# Editing a nanobody against a phosphoesterase

The nanobody covered two neighboring parts of the phosphoesterase surface: a loop rich in aspartate, and a set of strands offering hydrophobic side chains and an exposed backbone edge. In the starting design, CDR1 and CDR2 met the acidic loop while CDR3 ran along the strand edge. All structures and binding effects described here were computed, not measured.

Target sequence: MKWVIVSDNHRKRDILTDIVSVHDDADIFIHLGDSEFDYSDPELKPYIRVAGNCDYGHQFKSSTRIQMQHINAFVTHGHLYNVGRSRMKLAEVAAEANCNLAFYGHTHVKHIETVQGVVCINPGSIAQSRSEDTETYAVFTVEEENQMITYYNQNHEIVDKEIILL

Starting nanobody: EVQLVESGGGLVKPGGSLRLSCAASGFTVGSYYTAWFRQAPGKEREFVSAINARGSTHYVDSVKGRFTISRDNAKNSLYLQMNSLRAEDTAVYYCAALVYNPDENIAILYWGQGTLVTVSS

Predicted complex (target, then binder):
Amino acid sequence: MKWVIVSDNHRKRDILTDIVSVHDDADIFIHLGDSEFDYSDPELKPYIRVAGNCDYGHQFKSSTRIQMQHINAFVTHGHLYNVGRSRMKLAEVAAEANCNLAFYGHTHVKHIETVQGVVCINPGSIAQSRSEDTETYAVFTVEEENQMITYYNQNHEIVDKEIILL
Amino acid sequence: EVQLVESGGGLVKPGGSLRLSCAASGFTVGSYYTAWFRQAPGKEREFVSAINARGSTHYVDSVKGRFTISRDNAKNSLYLQMNSLRAEDTAVYYCAALVYNPDENIAILYWGQGTLVTVSS
Repeated sequence: MKWVIVSDNHRKRDILTDIVSVHDDADIFIHLGDSEFDYSDPELKPYIRVAGNCDYGHQFKSSTRIQMQHINAFVTHGHLYNVGRSRMKLAEVAAEANCNLAFYGHTHVKHIETVQGVVCINPGSIAQSRSEDTETYAVFTVEEENQMITYYNQNHEIVDKEIILL
Repeated sequence: EVQLVESGGGLVKPGGSLRLSCAASGFTVGSYYTAWFRQAPGKEREFVSAINARGSTHYVDSVKGRFTISRDNAKNSLYLQMNSLRAEDTAVYYCAALVYNPDENIAILYWGQGTLVTVSS
């Protein structure tokens, strides 16, 4: 199982298409919002996508869920759940939706935190990091007994890895 | 409603071949992630092969070069051609598809009922 998670490209072109080409063996591609593209933009077409605070249009949903094997993921931008202060509300909503995993963006800071049994994962911003880390996206993998988040930079080089316990 | 129905399983000798089929309804095969999984007796269900929505294929290492996944959008079907079969390929094979349900706002991996493949002398 291989999922690609990207967020907060803020009108940056080509990077979303490049990511799909580099990881063309991925099962799914997820965009967590703030593309600032129209919903039907060709660069968004490969992605399961949600609206960020900078996205408009009725076709964008504010959240979605993905249920694949033992993974029950809540997918949102996070701006509706106060993720700038804590992941508590995000984790509560995800747990109410029977999710053990939550992907969020908005803060532009790559981060992994378990809150009340929900693993909350932020891929960072691929365009505008707001931390000492570079611009990133994340790849979630499940191989045999290992569940991992691997962070990549804009040049598709690995910059970090973390084991995920679900 | 999403449905997946596997067929083509059976008993085959080592070195033999089988072709599994999966008839899909309620969605268009070529628009979604589609995959084959298998479950051997006493083991967890494991990934075998997938085609993503863009048409790229990938395989677990143990089946690379022996198995080929394909789809036929006109027949709305997924296939697994299995060549050079080994005893360790004995399992129930499941067709799967990740399909978005707009009414519930969820993408779910749907499963077929499975088809048994037995590789034995």

Residues are numbered sequentially along each chain, not by an antibody scheme. Each mutant was made from the running best and compared with it.

## I108K

The binder's Ile108, in CDR3, only grazed target Gln67. Replacing it with lysine was predicted to strengthen binding, and this mutant became the running best. Lys108 made equally little contact, so the interface did not explain the gain, although lysine may better suit a position outside the main packing.

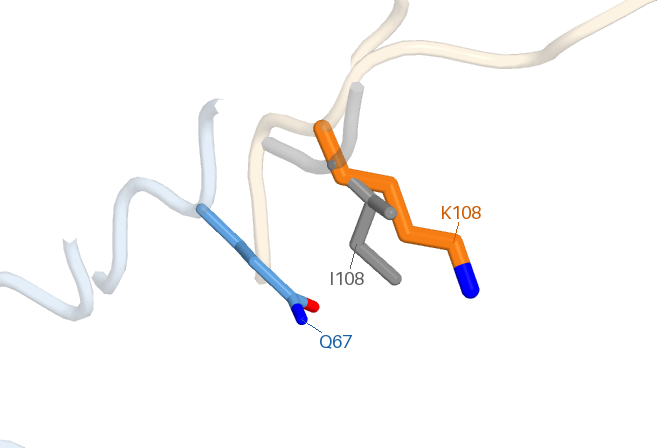
I108K beside target Gln67, with the old side chain in gray, the new one in orange and target residues in blue. Only one of the repeated predictions is pictured each time, with dashes for its possible hydrogen bonds; the discussion ignores those that don't recur across predictions.

## I106F

Ile106 in CDR3 rested against target Arg65. With phenylalanine there, predicted binding was sharply reduced. The ring lay against target Arg65 and Gln67, but the backbone of binder Glu104 lost its hydrogen bond to Arg65. The added bulk may have disturbed how the loop sat on the strand.

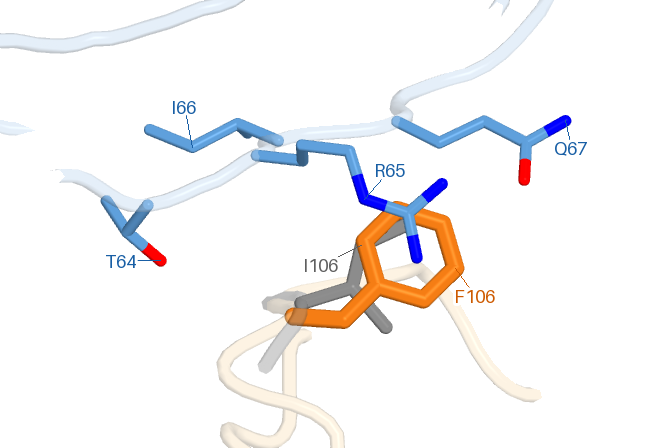
I106F with target Thr64, Arg65, Ile66 and Gln67.

## Y33V

In CDR1, Tyr33 hydrogen-bonded to target Asp27 and leaned on both Asp27 and Met68. Valine was predicted to be harmless, though it was not carried forward. Val33 touched only Asp27, while binder Arg54 left target Val20 for Phe29 and the backbone of Asp24 and Ala26. Those new contacts may have offset the loss.

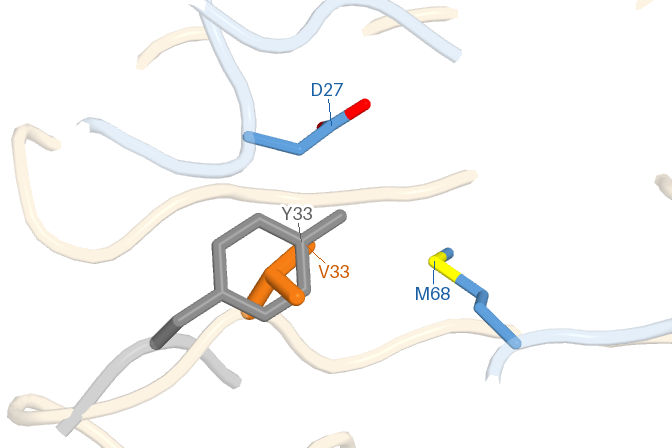
Y33V with target Asp27 and Met68.

## N105E

Asn105 in CDR3 lay against target Thr64, hydrogen-bonding to it and to the backbone of Ser63 and Arg65. Glutamate left predicted binding essentially unchanged, and the running best stayed. Glu105 touched target Lys61 and kept its main-chain bonds to Thr64 and Arg65, suggesting that the asparagine's side-chain bonds were replaceable.

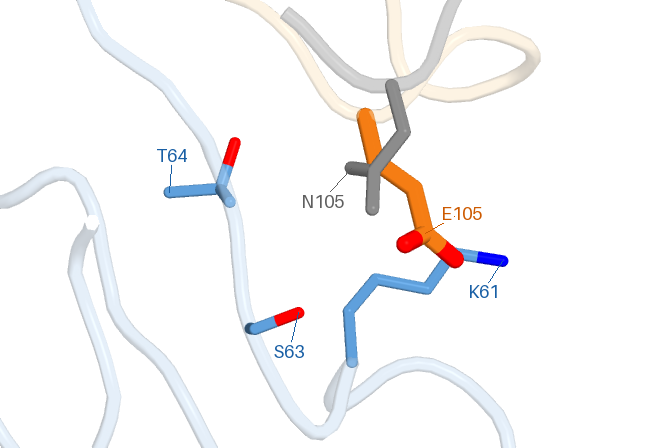
N105E with target Lys61, Ser63 and Thr64.

## H58Y + A107D

This mutant changed CDR2's His58, which touched target Asp25, and CDR3's Ala107, whose backbone paired with that of target Arg65 and Gln67. The combination was predicted to be very harmful and was dropped. No reliable pose emerged. Aspartate could be costly beside a partly hydrophobic strand, but this mutant alone could not separate the edits.

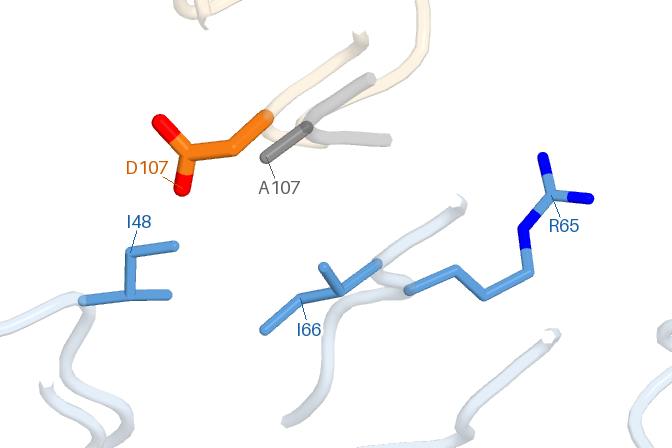
A107D laid onto the earlier design's pose, with target Ile48, Arg65 and Ile66.

## N105G

Glycine removed the side chain through which binder Asn105 held target Ser63 and Thr64. The edit was predicted to weaken binding greatly. Gly105 retained only the backbone pairing with target Arg65. Unlike glutamate, it also lost the main-chain bond to Thor64, perhaps because it made the loop more flexible.

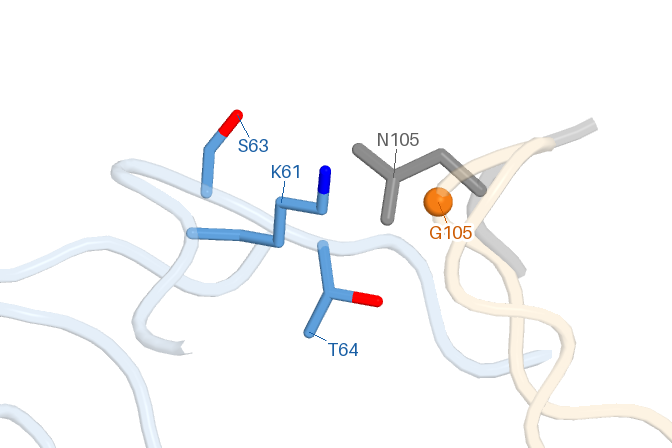
N105G with target Lys61, Ser63 and Thr64.

## R54G

Arg54 in CDR2 lay against target Val20. Trimming it to glycine improved predicted binding, and the edit was kept. Gly54 only brushed target Val20 and Pro46, but binder Asn52 now reached target Phe29, and binder Ala53 settled on Pro46. Removing a long, charged side chain probably let CDR2 fit this nonpolar patch more closely.

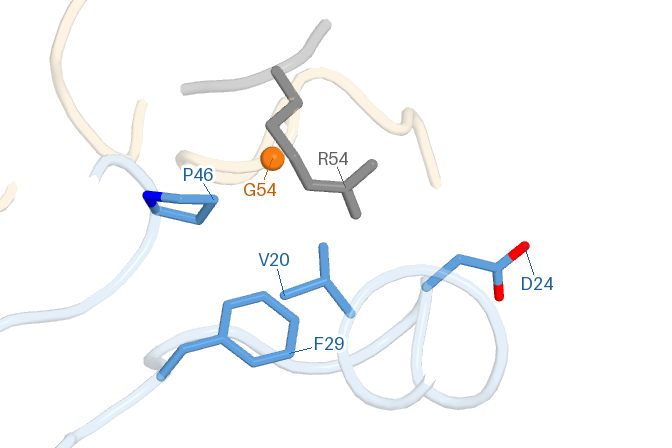
R54G with target Val20, Asp24, Phe29 and Pro46.

## H58K + N105G

Binder His58 now touched target Asp25 and bonded to its backbone, while binder Asn105 still held Ser63, Thr64 and Arg65 on the target. Changing them to lysine and glycine was predicted to be harmless, and the running best remained.

Lys58 kept the Asp25 bond and formed a salt bridge with target Asp27, which lost its bond to binder Tyr33. Gly105 again paired only with Arg65. The salt bridge may have compensated for glycine, although the background, now carrying R54G, also differed.

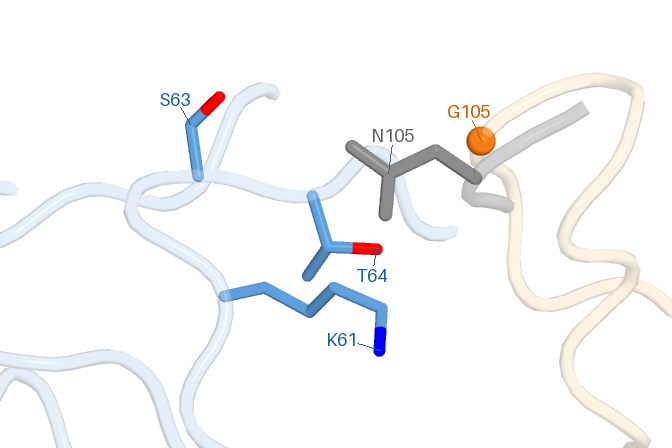
N105G in the double mutant, with target Lys61, Ser63 and Thr64.

## Y33T

Threonine replaced binder Tyr33, the partner of target Asp27 and Met68. Predicted binding was greatly reduced. Thr33 bonded to the Asp27 backbone but lost the packing, and binder Asn52 and Ala53 lost contacts with target Ala26, Phe29 and Pro46. Since similarly sized valine had been tolerated, nonpolar contact may have mattered here, or the resettled CDR2 may have depended more on tyrosine.

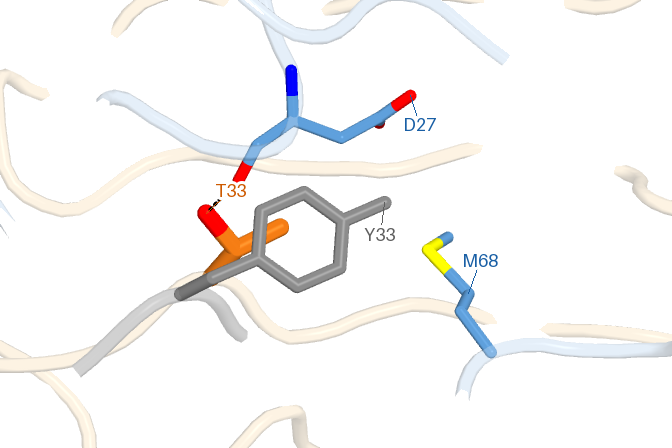
Y33T with target Asp27 and Met68.

## Y100T + I106W

Both edits fell in CDR3, where Tyr100 skimmed target Lys61 and Thr64, and Ile106 now rested on target Arg65 and Gln67. Together they were predicted to weaken binding, and neither was kept.

The pose shifted, leaving Thr100 in faint contact with target Asp27 and Ile28, and Trp106 with target Ile48. Hydrogen bonds to target Asp25, Ser63 and Arg65 disappeared. A poor fit for large rings at 106 would agree with I106F, though Y100T may have contributed.

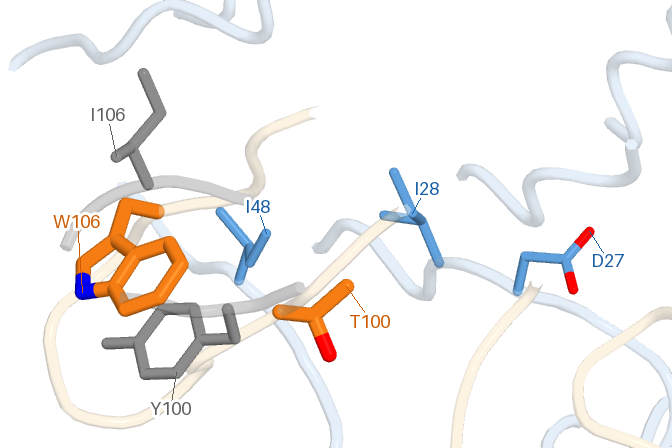
Y100T + I106W with target Asp27, Ile28 and Ile48, the old binder laid onto the new pose.

## S56G + H58Y

In CDR2, Ser56 sat against target Asp24 and His58 against target Asp25. Glycine and tyrosine at these positions were predicted to be helpful, giving a new running best.

Gly56 hardly reached Asp24. Tyr58 covered target Asp25 and Ala26 and hydrogen-bonded to the Ala26 backbone and to Asp27, which lost its bond to binder Tyr33. Tyrosine's ring and hydroxyl plausibly suited the acidic loop, with glycine perhaps making room, but neither edit was tested alone. The result also pointed to A107D as the likelier problem in the earlier pair.

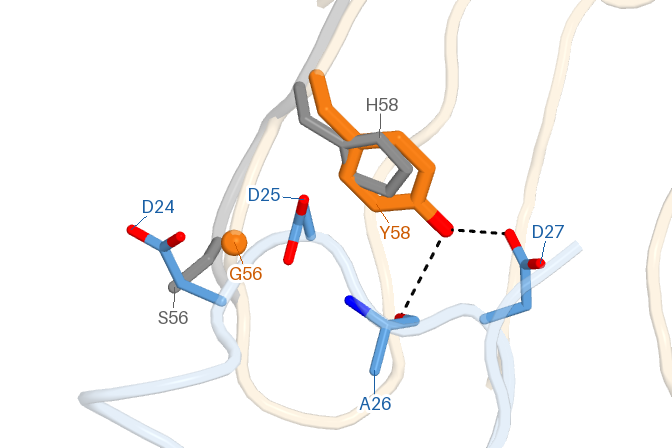
S56G + H58Y with target Asp24, Asp25, Ala26 and Asp27.

## L98F + A107Y

Aromatic residues replaced CDR3's Leu98, which contacted target Ile28, and Ala107, which paired with the target strand. Predicted binding was about the same, so the pair was not adopted.

Phe98 reached target Ile28, Ile48, Ile66 and Met68. Tyr107 kept the backbone pairing and touched target Ile48 and Thr64. However, binder Tyr33 and Leu109 both lost Met68, so the new packing may simply have been traded for old.

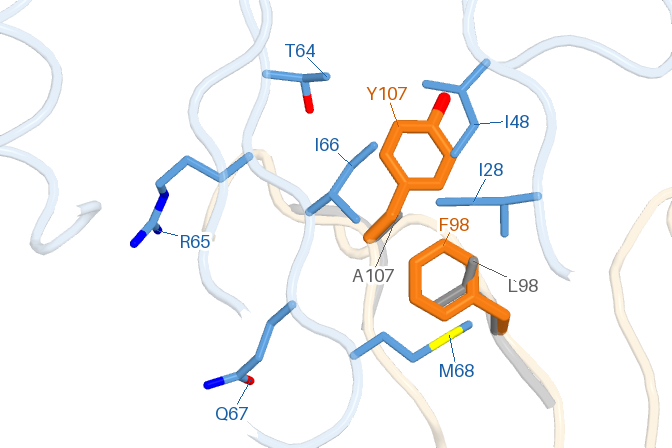
L98F + A107Y with target Ile28, Ile48 and Thr64 through Met68.

## Y33D + G56I

Here aspartate replaced binder Tyr33, which lay on target Asp27 and Met68, and isoleucine replaced binder Gly56, near target Asp24. The mutant was predicted to weaken binding severely and could not be placed with confidence. Repulsion from Asp27 and crowding at position 56 were both plausible causes.

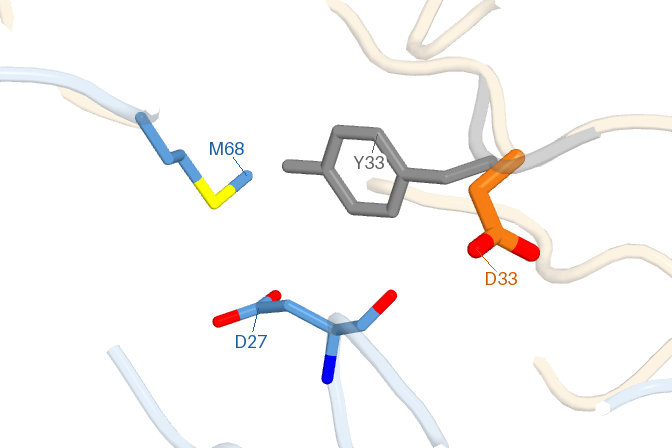
Y33D laid onto the earlier design's pose, with target Asp27 and Met68.

## G56T

Binder Gly56, in glancing contact with target Asp24, was changed on its own to threonine. This was predicted to be very harmful, and there was no dependable pose to inspect. A beta-branched side chain may have crowded the acidic loop or strained the CDR2 turn, which had earlier accommodated the smaller serine.

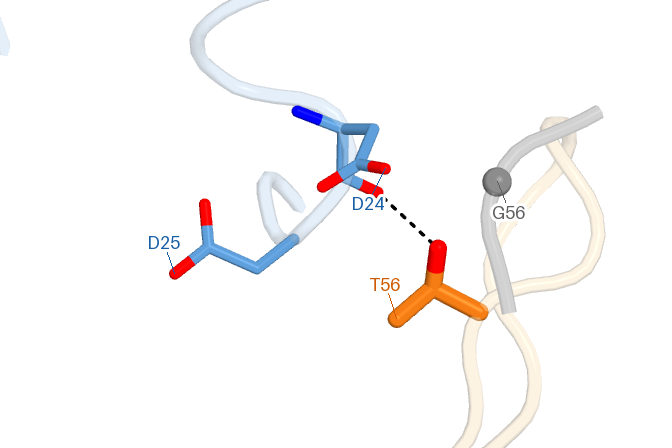
G56T with target Asp24 and Asp25.

## N52F + Y100N

Asn52 in CDR2 bonded to the backbone of target Asp24 and Ala26 and touched Phe29, whereas Tyr100 in CDR3 only grazed target Lys61 and Thr64. With phenylalanine and asparagine in their places, predicted binding was far weaker and the pose uncertain. Losing Asn52's hydrogen bonds seemed the likelier cause, but neither edit was isolated.

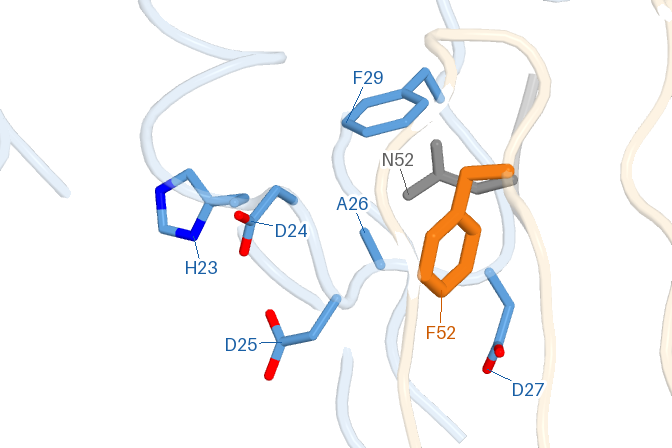
N52F laid onto the earlier design's pose, with target His23 through Asp27 and Phe29.

## L98R

Arginine took the place of binder Leu98, next to target Ile28. The edit was predicted to be strongly harmful, and no trustworthy pose was found. It probably pushed a charge into the hydrophobic patch that had accepted leucine and phenylalanine.

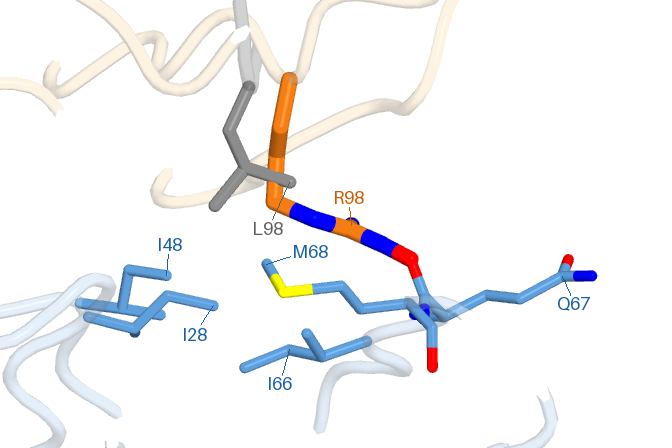
L98R with target Ile28, Ile48, Ile66, Gln67 and Met68.

## The overall best and what the predictions favored

The best design carried I108K + R54G + S56G + H58Y, and its predicted binding was much improved over the start.

Final nanobody: EVQLVESGGGLVKPGGSLRLSCAASGFTVGSYYTAWFRQAPGKEREFVSAINAGGGTYYVDSVKGRFTISRDNAKNSLYLQMNSLRAEDTAVYYCAALVYNPDENIAKLYWGQGTLVTVSS

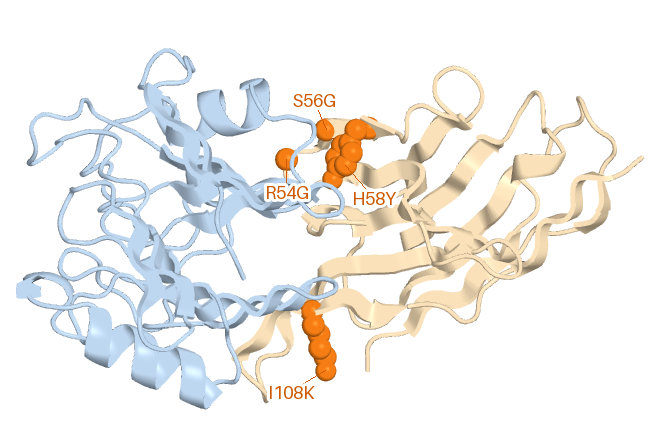
The final complex, with the target in pale blue, the binder in pale orange and side chains that differ from the start as orange spheres.

At the target's acidic loop, the predictions favored hydrogen-bond donors, namely binder Asn52 and Tyr58, with glycines at 54 and 56 between them. Binder position 33 did best with a side chain able to pack against target Asp27, either tyrosine or, in an earlier background, valine.

Along the target's strand, they favored backbone pairing through binder positions 105 and 107, with asparagine or glutamate at 105 and isoleucine at 106. They also favored a hydrophobic residue at 98, facing target Ile28, and lysine over isoleucine at the peripheral position 108.

The binder edits to avoid, according to these predictions, were threonine at 33 or 56, arginine at 98, phenylalanine at 106 and uncompensated glycine at 105. Aspartate at 33 or 107, tryptophan at 106 and replacement of Asn52 or Tyr100 were also suspect, though each was seen only in a double mutant.